# Reading an antibody interface with a PPC domain-containing protein

How does an antibody grip a surface where charged side chains, nonpolar patches and exposed loop backbone lie side by side? That is the problem posed by this site on a PPC domain-containing protein from Candidatus Methanomethylicaceae. All structures and binding outcomes here are computed predictions, not laboratory measurements.

Target sequence: MKSVRTENLIIIRLDEGEEVISSLKAVAKDERINSAVIVSFVGALKHSELIVRKGVEKEIAPHVEAVGNGNLTILNGEPFVHLHVALGNDGGTWVGHLLKGVVDIFCEVAMLPMPFEARRSYDSSLAEKGVTVPFRLELG

Starting antibody Fv: VH: QITLKESGPTLVKPTQTLTLTCTFSGFGVFTDYSLYSWIRQPPGKALEWLALIDFADNKHNNPSLKSRLTVTKDTSKNQVVLTMTNMDPVDTATYYCARGGGGIPFAYWGQGTLVTVSS VL: DIQMTQSPSSLSTSVGDRVTITCRASQGINDQLAWYQQKPGKAPKLLIYEASTLASGVASRFSGSGSGTDFTFTISSLQPEDVATYFCQQFFPMRFTFGQGTKLEIK

Predicted starting complex, target first:
Amino acid sequence: MKSVRTENLIIIRLDEGEEVISSLKAVAKDERINSAVIVSFVGALKHSELIVRKGVEKEIAPHVEAVGNGNLTILNGEPFVHLHVALGNDGGTWVGHLLKGVVDIFCEVAMLPMPFEARRSYDSSLAEKGVTVPFRLELG
Amino acid sequence: QITLKESGPTLVKPTQTLTLTCTFSGFGVFTDYSLYSWIRQPPGKALEWLALIDFADNKHNNPSLKSRLTVTKDTSKNQVVLTMTNMDPVDTATYYCARGGGGIPFAYWGQGTLVTVSS
Amino acid sequence: DIQMTQSPSSLSTSVGDRVTITCRASQGINDQLAWYQQKPGKAPKLLIYEASTLASGVASRFSGSGSGTDFTFTISSLQPEDVATYFCQQFFPMRFTFGQGTKLEIK
Repeated sequence: MKSVRTENLIIIRLDEGEEVISSLKAVAKDERINSAVIVSFVGALKHSELIVRKGVEKEIAPHVEAVGNGNLTILNGEPFVHLHVALGNDGGTWVGHLLKGVVDIFCEVAMLPMPFEARRSYDSSLAEKGVTVPFRLELG
Repeated sequence: QITLKESGPTLVKPTQTLTLTCTFSGFGVFTDYSLYSWIRQPPGKALEWLALIDFADNKHNNPSLKSRLTVTKDTSKNQVVLTMTNMDPVDTATYYCARGGGGIPFAYWGQGTLVTVSS
Repeated sequence: DIQMTQSPSSLSTSVGDRVTITCRASQGINDQLAWYQQKPGKAPKLLIYEASTLASGVASRFSGSGSGTDFTFTISSLQPEDVATYFCQQFFPMRFTFGQGTKLEIK
């Protein structure tokens, strides 16, 4: 993995065998980023797991082409990556919330840091209503 | 494709502390939104949820057993550990570990381990 | 706690028959209900979650319906391998409780 910070962006190359979610969390720690927009995620994965709908986790073992975007925020004082992807190969197309992705060949990421901390917190009122992921983004 | 296996003693004396380990294998065991739970089933009786730890280390114990239960997670060892104090013969049960995630209920279960509490 | 009451407690029927099991929650749980199959000496197997959503790899003869407090589990055509105990479980956050189970047998 290698990253370069420009005036406005952090450009990241993820290499073969690296895991996307943990690598982006590591970059956020190294660059002291408390919030960012994940503007671009492009590349390939050789092993993936994503939430394709509420209650359905899909594991994809073969190679996929990948595109995505999302954000990086703080949950319990730690980087939290919210990245949705579209994955595809000759066997199908899957879209959802990326849980784990092992890089094939490489992946390239651009993040736009924001000048404030965006935090997520557990919201018991959402949990009591049966909301599956009751971690509300705090703005303001 | 995630698999779970419980390990620990099968016989415990009254008042002793039980320690059970759940060992996970497979892809995507410890991801965001994952839930790890312990559930028991006394012979011929209903399942009873014991304790839960989530991906962010939030912990929840069954209120009827709260002071007796400790759950911990060690992602480097692929393990979740239950400790239950002051065991009594009424605690004789098959103990299961289970994993849920993404807001889904427990989709992956271990095979269970019978723990007998007797003198 | 939210108590889950199943009916019937046991059921004996023939291969090919339609099987219906009900579960009632002591208070509203929206759609946060799961159904499990448990064979003797085995761990529970998740069949249905969110009241009506079929888990991956589960046969299409299994289905669920309901919301709020009243839920129904159905096997459209009973097969010999379906002999088991069936449990409902409320999945309201952090306070999981199970029904007492319905033992299903073949005549």

HC and LC mark the antibody's heavy and light chains, each numbered sequentially. Every trial makes one swap in the parent, the best design so far.

## Loops facing the target's charged edge

Q: What happens with HC G101N, which gives a CDR-H3 glycine an amide side chain?

A: The swap is expected to enhance affinity. Glycine only grazes target E57, whereas asparagine rests against it and hydrogen-bonds to the backbone of target G55 and E57, plausibly anchoring the loop. Elsewhere, HC Y33, G103 and I104 gain contacts, while LC Y49 loses its hydrogen bond to target G55. HC N101 is carried forward.

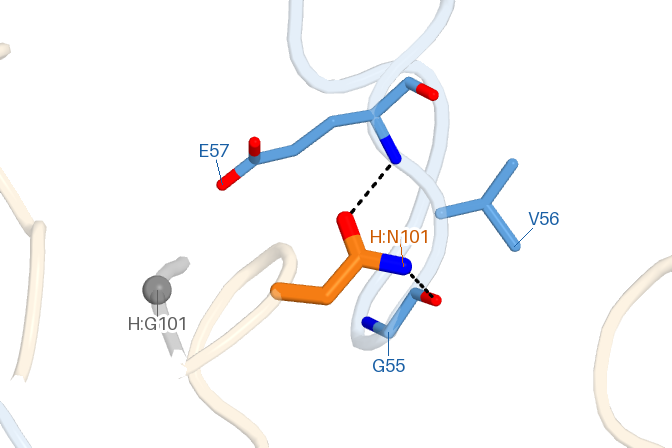
HC G101N beside target G55, V56 and E57, with the old side chain gray, the new one orange and target residues blue. Here and below, any dashes link polar atoms that lie close in one sampled model; the text follows the consensus of the predictions, so the two can differ.

Q: How does a negative charge in CDR-L2, LC L54D, fare?

A: It is predicted to be neutral. Both side chains merely brush target R53, so the acid finds no close partner. HC I104 and LC Q32 lose packing contacts without evident cost, and the parent stays.

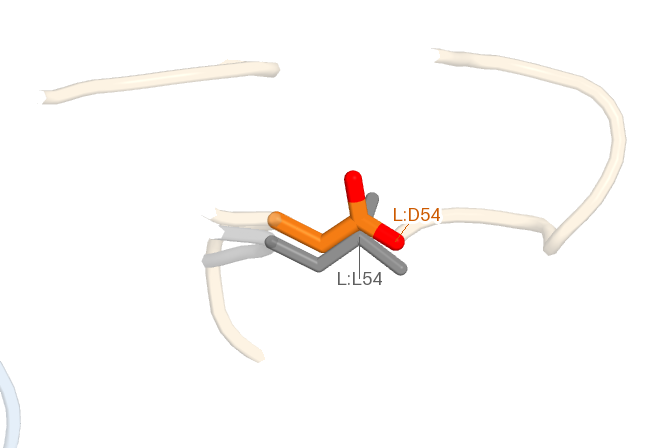
LC L54D, with no target residue near enough to be drawn.

## CDR-H1 and the target's strands

Q: What does HC T31L, from small and polar to larger and nonpolar, do?

A: The prediction is strongly deleterious. Threonine lies against target L99, but the leucine variant yields no reliable model of the complex. Crowding is possible, though no contacts are available to confirm it.

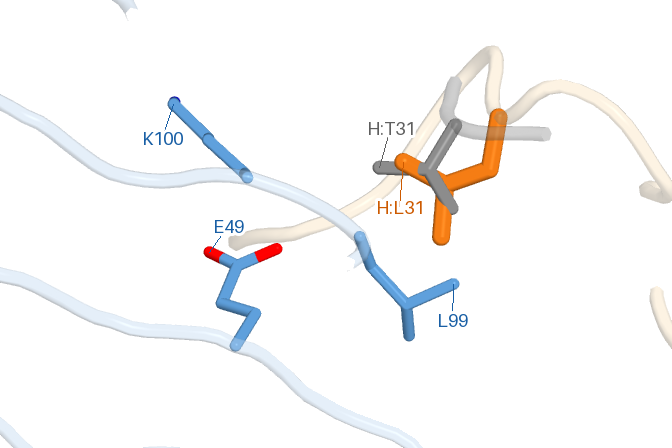
HC T31L near target E49, L99 and K100.

Q: And HC F27E, which trades a ring for an acid?

A: This is expected to reduce affinity sharply. Phenylalanine covers target H47, S48, E49, E59, K100 and V102; with glutamate, the antibody cannot be placed with confidence. Losing the broad ring probably matters, and the target's two glutamates may add repulsion.

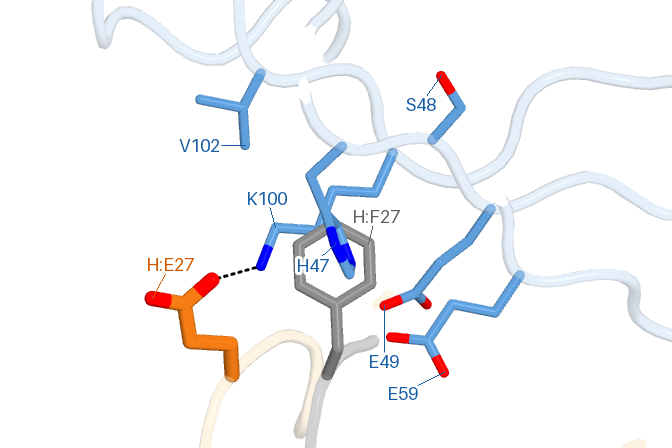
HC F27E with target H47, S48, E49, E59, K100 and V102.

Q: What follows from lengthening an acid by one carbon, HC D32E?

A: The swap is predicted to be severely damaging. Aspartate forms a salt bridge with target K25 and touches target F80, while glutamate gives no dependable bound structure. Since the charge is unchanged, reach or shape is the likely issue.

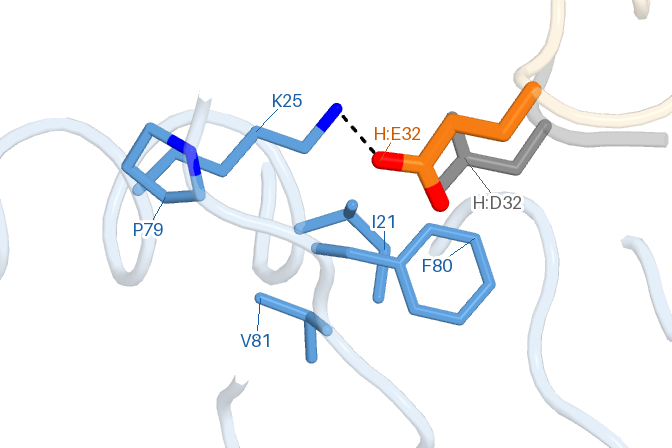
HC D32E near target I21, K25, P79, F80 and V81.

## Across the heavy-chain footprint

Q: How does HC G102Y, an aromatic ring in CDR-H3, compare with the parent?

A: It is predicted to be beneficial. Glycine makes backbone hydrogen bonds with target G55 and E57; tyrosine instead settles against target Y122, P134 and F135, a largely nonpolar patch suited to a ring. HC N101 rearranges its contacts with target E57, and HC G103 loses a hydrogen bond to target T132. The new packing apparently outweighs the losses, and HC Y102 joins the parent.

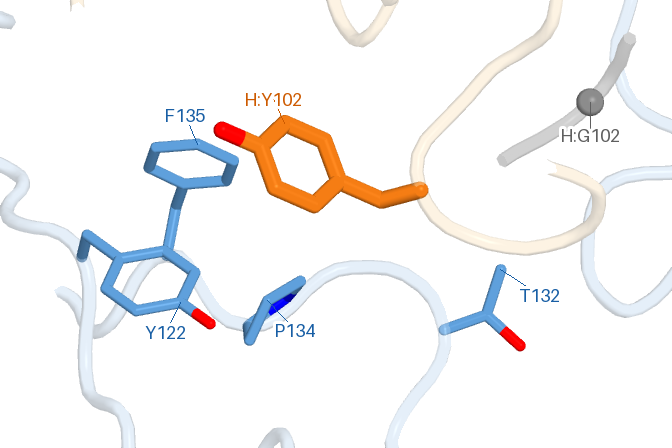
HC G102Y, with the old binder overlaid on the new pose, beside target Y122, T132, P134 and F135.

Q: What about an uncharged amide in CDR-H1, HC F27N?

A: Affinity is expected to fall steeply. Where phenylalanine packs broadly, asparagine only skims target H47, E49, E59 and K100, and a new hydrogen bond from LC Q32 to target E128 does not compensate. Together with HC F27E, this suggests that losing the ring is costly regardless of charge.

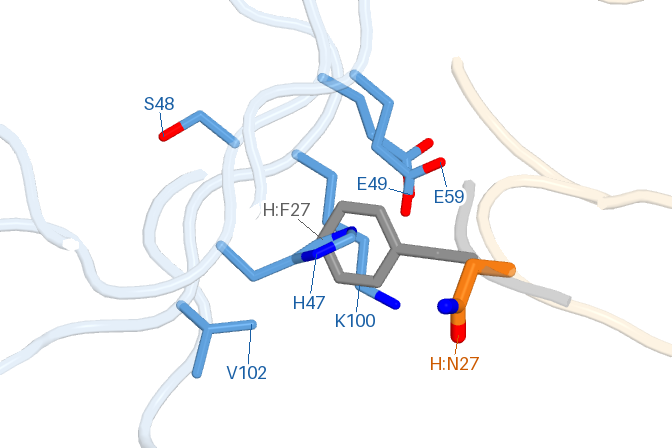
HC F27N facing target H47, S48, E49, E59, K100 and V102.

## CDR-H3 and its neighbours

Q: What is the effect of shortening a CDR-L2 acid, LC E50D?

A: It is predicted to be tolerated, with no gain. Glutamate pairs with target R53 and K54, while aspartate keeps only the salt bridge and packing with K54. The second bridge seems to add little, and the parent is unchanged.

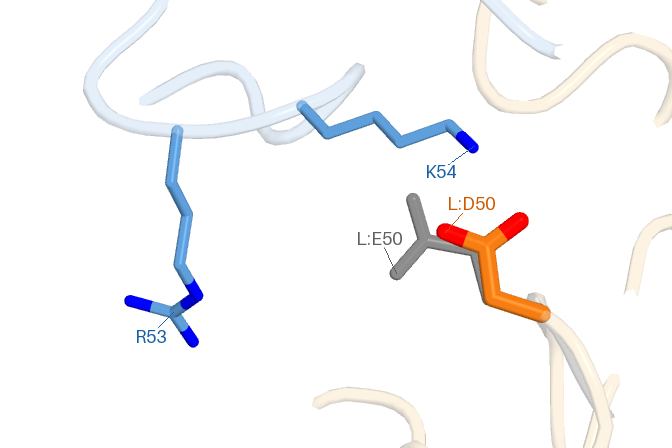
LC E50D beside target R53 and K54.

Q: How does the smaller, more polar side chain of HC I104T do in CDR-H3?

A: The swap is expected to reduce affinity. Isoleucine touches target G55 and V56, threonine only G55. HC N101 also loses its hold on target G55, and LC E50 its bridge to target R53, so isoleucine may help position its neighbours in this parent.

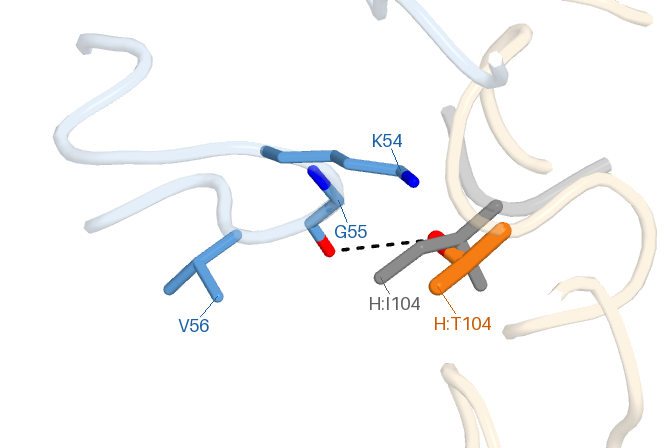
HC I104T against target K54, G55 and V56.

Q: What happens when HC Y102F removes a hydroxyl?

A: The predicted effect is neutral. Phenylalanine keeps target P134 and F135 but not Y122, and HC A56 loses a backbone hydrogen bond to target N76. The ring appears to do most of the work. The parent retains tyrosine.

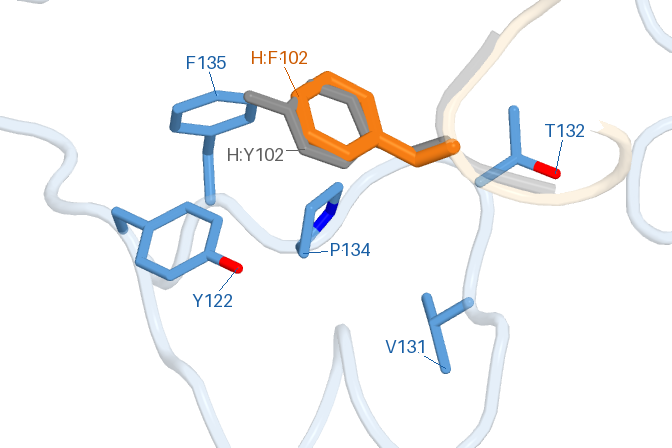
HC Y102F with target Y122, V131, T132, P134 and F135.

Q: What comes of HC G103W, from the smallest residue to the largest?

A: It is predicted to be highly advantageous. Glycine hardly reaches the target, while tryptophan spans target I51, K54, G55, T132 and V133, probably filling a gap between two loops. HC D32 exchanges its salt bridge with target K25 for a hydrogen bond to target H97 and packing on L99. HC N58 meets target Y122, and HC I104 leaves target G55 and V56. HC W103 is carried forward.

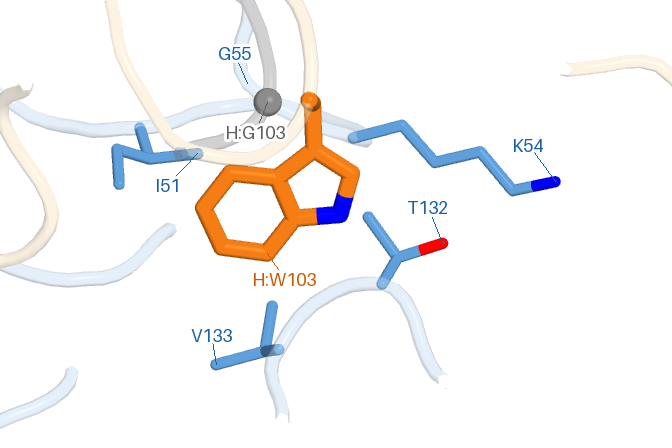
HC G103W among target I51, K54, G55, T132 and V133.

Q: And a ring in place of the nearby amide, HC N101Y?

A: This is predicted to be strongly deleterious. Asparagine hydrogen-bonds to target E57 and the G55 backbone; tyrosine bonds to target E49 and leans on E57 and L99. Although HC W103 and LC Y49 gain hydrogen bonds, HC R99 loses its salt bridge to target E57 and HC W103 its contact with target K54. A compact amide seems to fit this polar network better.

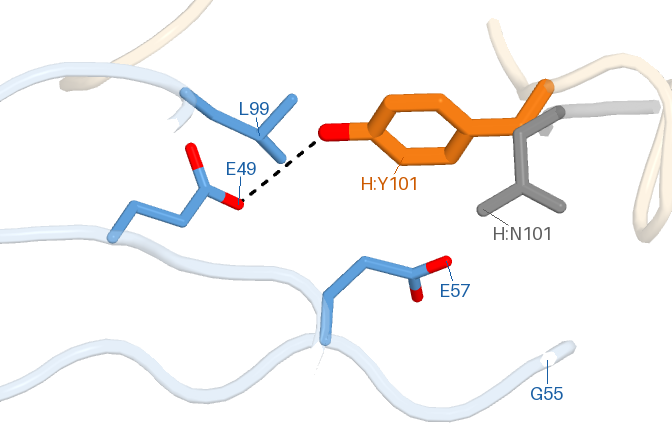
HC N101Y near target E49, G55, E57 and L99.

Q: How does an aliphatic side chain, HC W103L, compare?

A: It is expected to reduce affinity greatly. Leucine keeps target K54, G55, T132 and V133 but misses I51. HC D32 returns from target H97 and L99 to K25, and HC N58 leaves target Y122. Tryptophan's reach and flat surface probably matter beyond simple hydrophobicity.

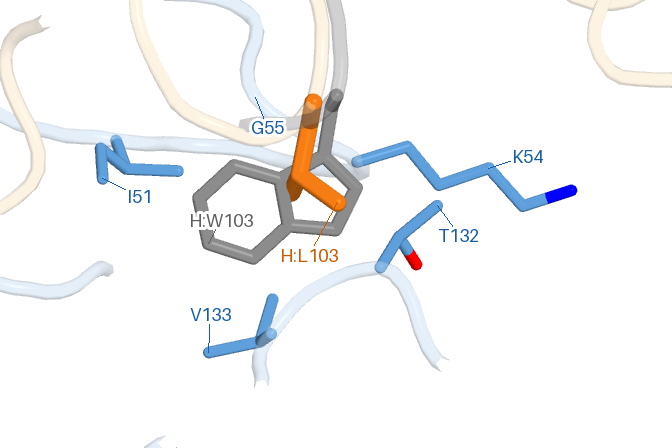
HC W103L among target I51, K54, G55, T132 and V133.

## The target's aromatic patch and adjoining helix

Q: What does HC F55L do in CDR-H2?

A: The swap is predicted to be very damaging. Phenylalanine nestles against target L75, F80 and F135, whereas leucine holds no consistent contact. HC Y33 picks up target F135, but HC D32 again shifts toward target K25. Leucine may be too small to bridge this patch.

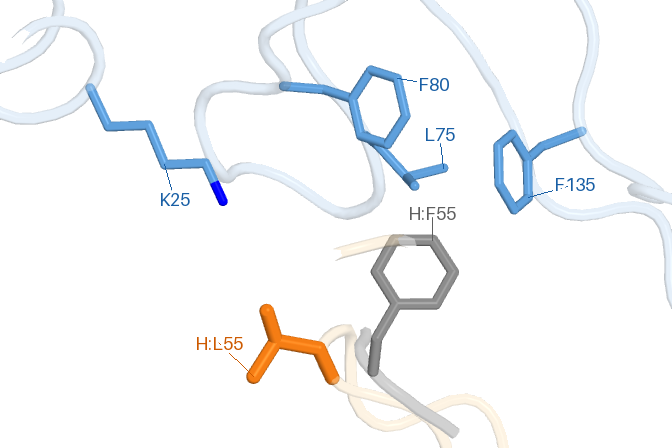
HC F55L with target K25, L75, F80 and F135.

Q: What about a short, branched residue in CDR-H3, HC Y102V?

A: A large drop in affinity is expected. Tyrosine lies across target Y122, V133, P134 and F135; valine meets target L126, V131 and V133 as the antibody shifts position. HC F55 also loses target F80, suggesting that a ring at HC 102 helps set the binding orientation.

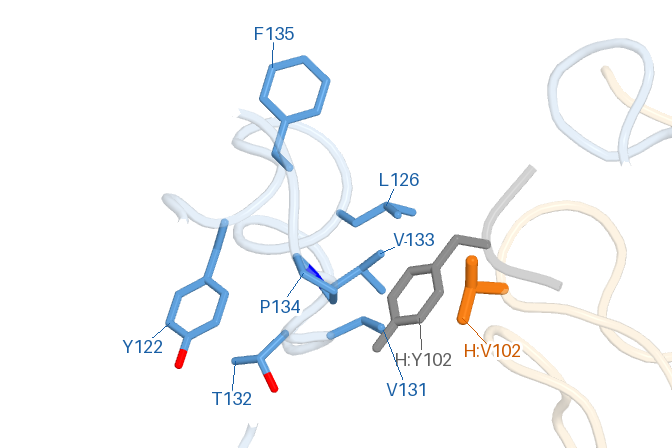
HC Y102V near target Y122, L126, V131, V133, P134 and F135.

Q: How does adding a hydroxyl in CDR-L3, LC F92Y, turn out?

A: It is predicted to be neutral. Both rings rest on target K129 and G130, and tyrosine adds a hydrogen bond to the target E128 backbone, perhaps merely replacing one with water. The parent stays.

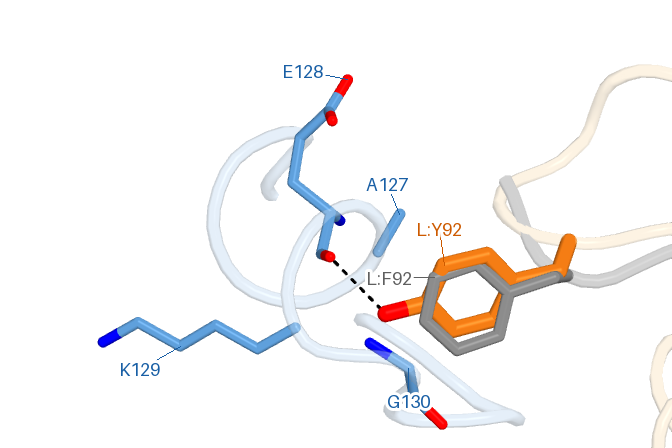
LC F92Y beside target A127, E128, K129 and G130.

## The interface as a whole

The best design carries HC G101N/G102Y/G103W, which together are expected to enhance affinity greatly over the start, and its interface is modelled with confidence.

Its sequence: VH: QITLKESGPTLVKPTQTLTLTCTFSGFGVFTDYSLYSWIRQPPGKALEWLALIDFADNKHNNPSLKSRLTVTKDTSKNQVVLTMTNMDPVDTATYYCARGNYWIPFAYWGQGTLVTVSS VL: DIQMTQSPSSLSTSVGDRVTITCRASQGINDQLAWYQQKPGKAPKLLIYEASTLASGVASRFSGSGSGTDFTFTISSLQPEDVATYFCQQFFPMRFTFGQGTKLEIK

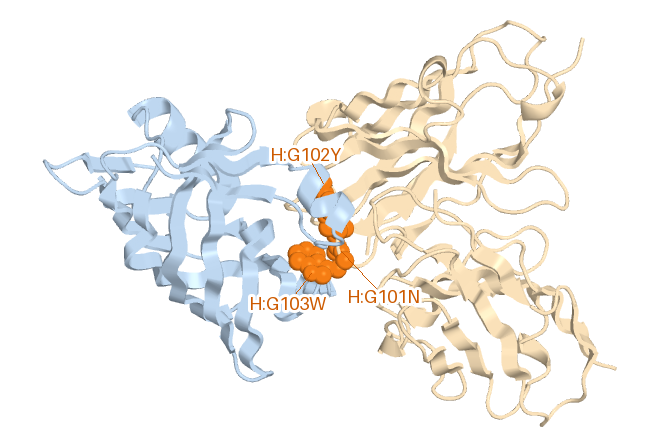
The whole final complex, with the target pale blue, the binder pale orange and side chains that differ from the start as orange spheres.

The predictions favor an interface carried by heavy-chain aromatics: HC F27 on the strands around target H47 and E49, HC F55 on target L75, F80 and F135, tyrosine or phenylalanine at HC 102 on target P134 and F135, and HC W103 reaching target I51. Among them, compact polar residues fare best: HC N101 at target G55 and E57, beside the HC R99 salt bridge, and HC T31 and D32 near target L99.

The models argue against replacing those rings with smaller side chains, enlarging those polar residues, or putting threonine at HC 104, though that swap is tested only without HC W103. The light-chain swaps tried make little predicted difference.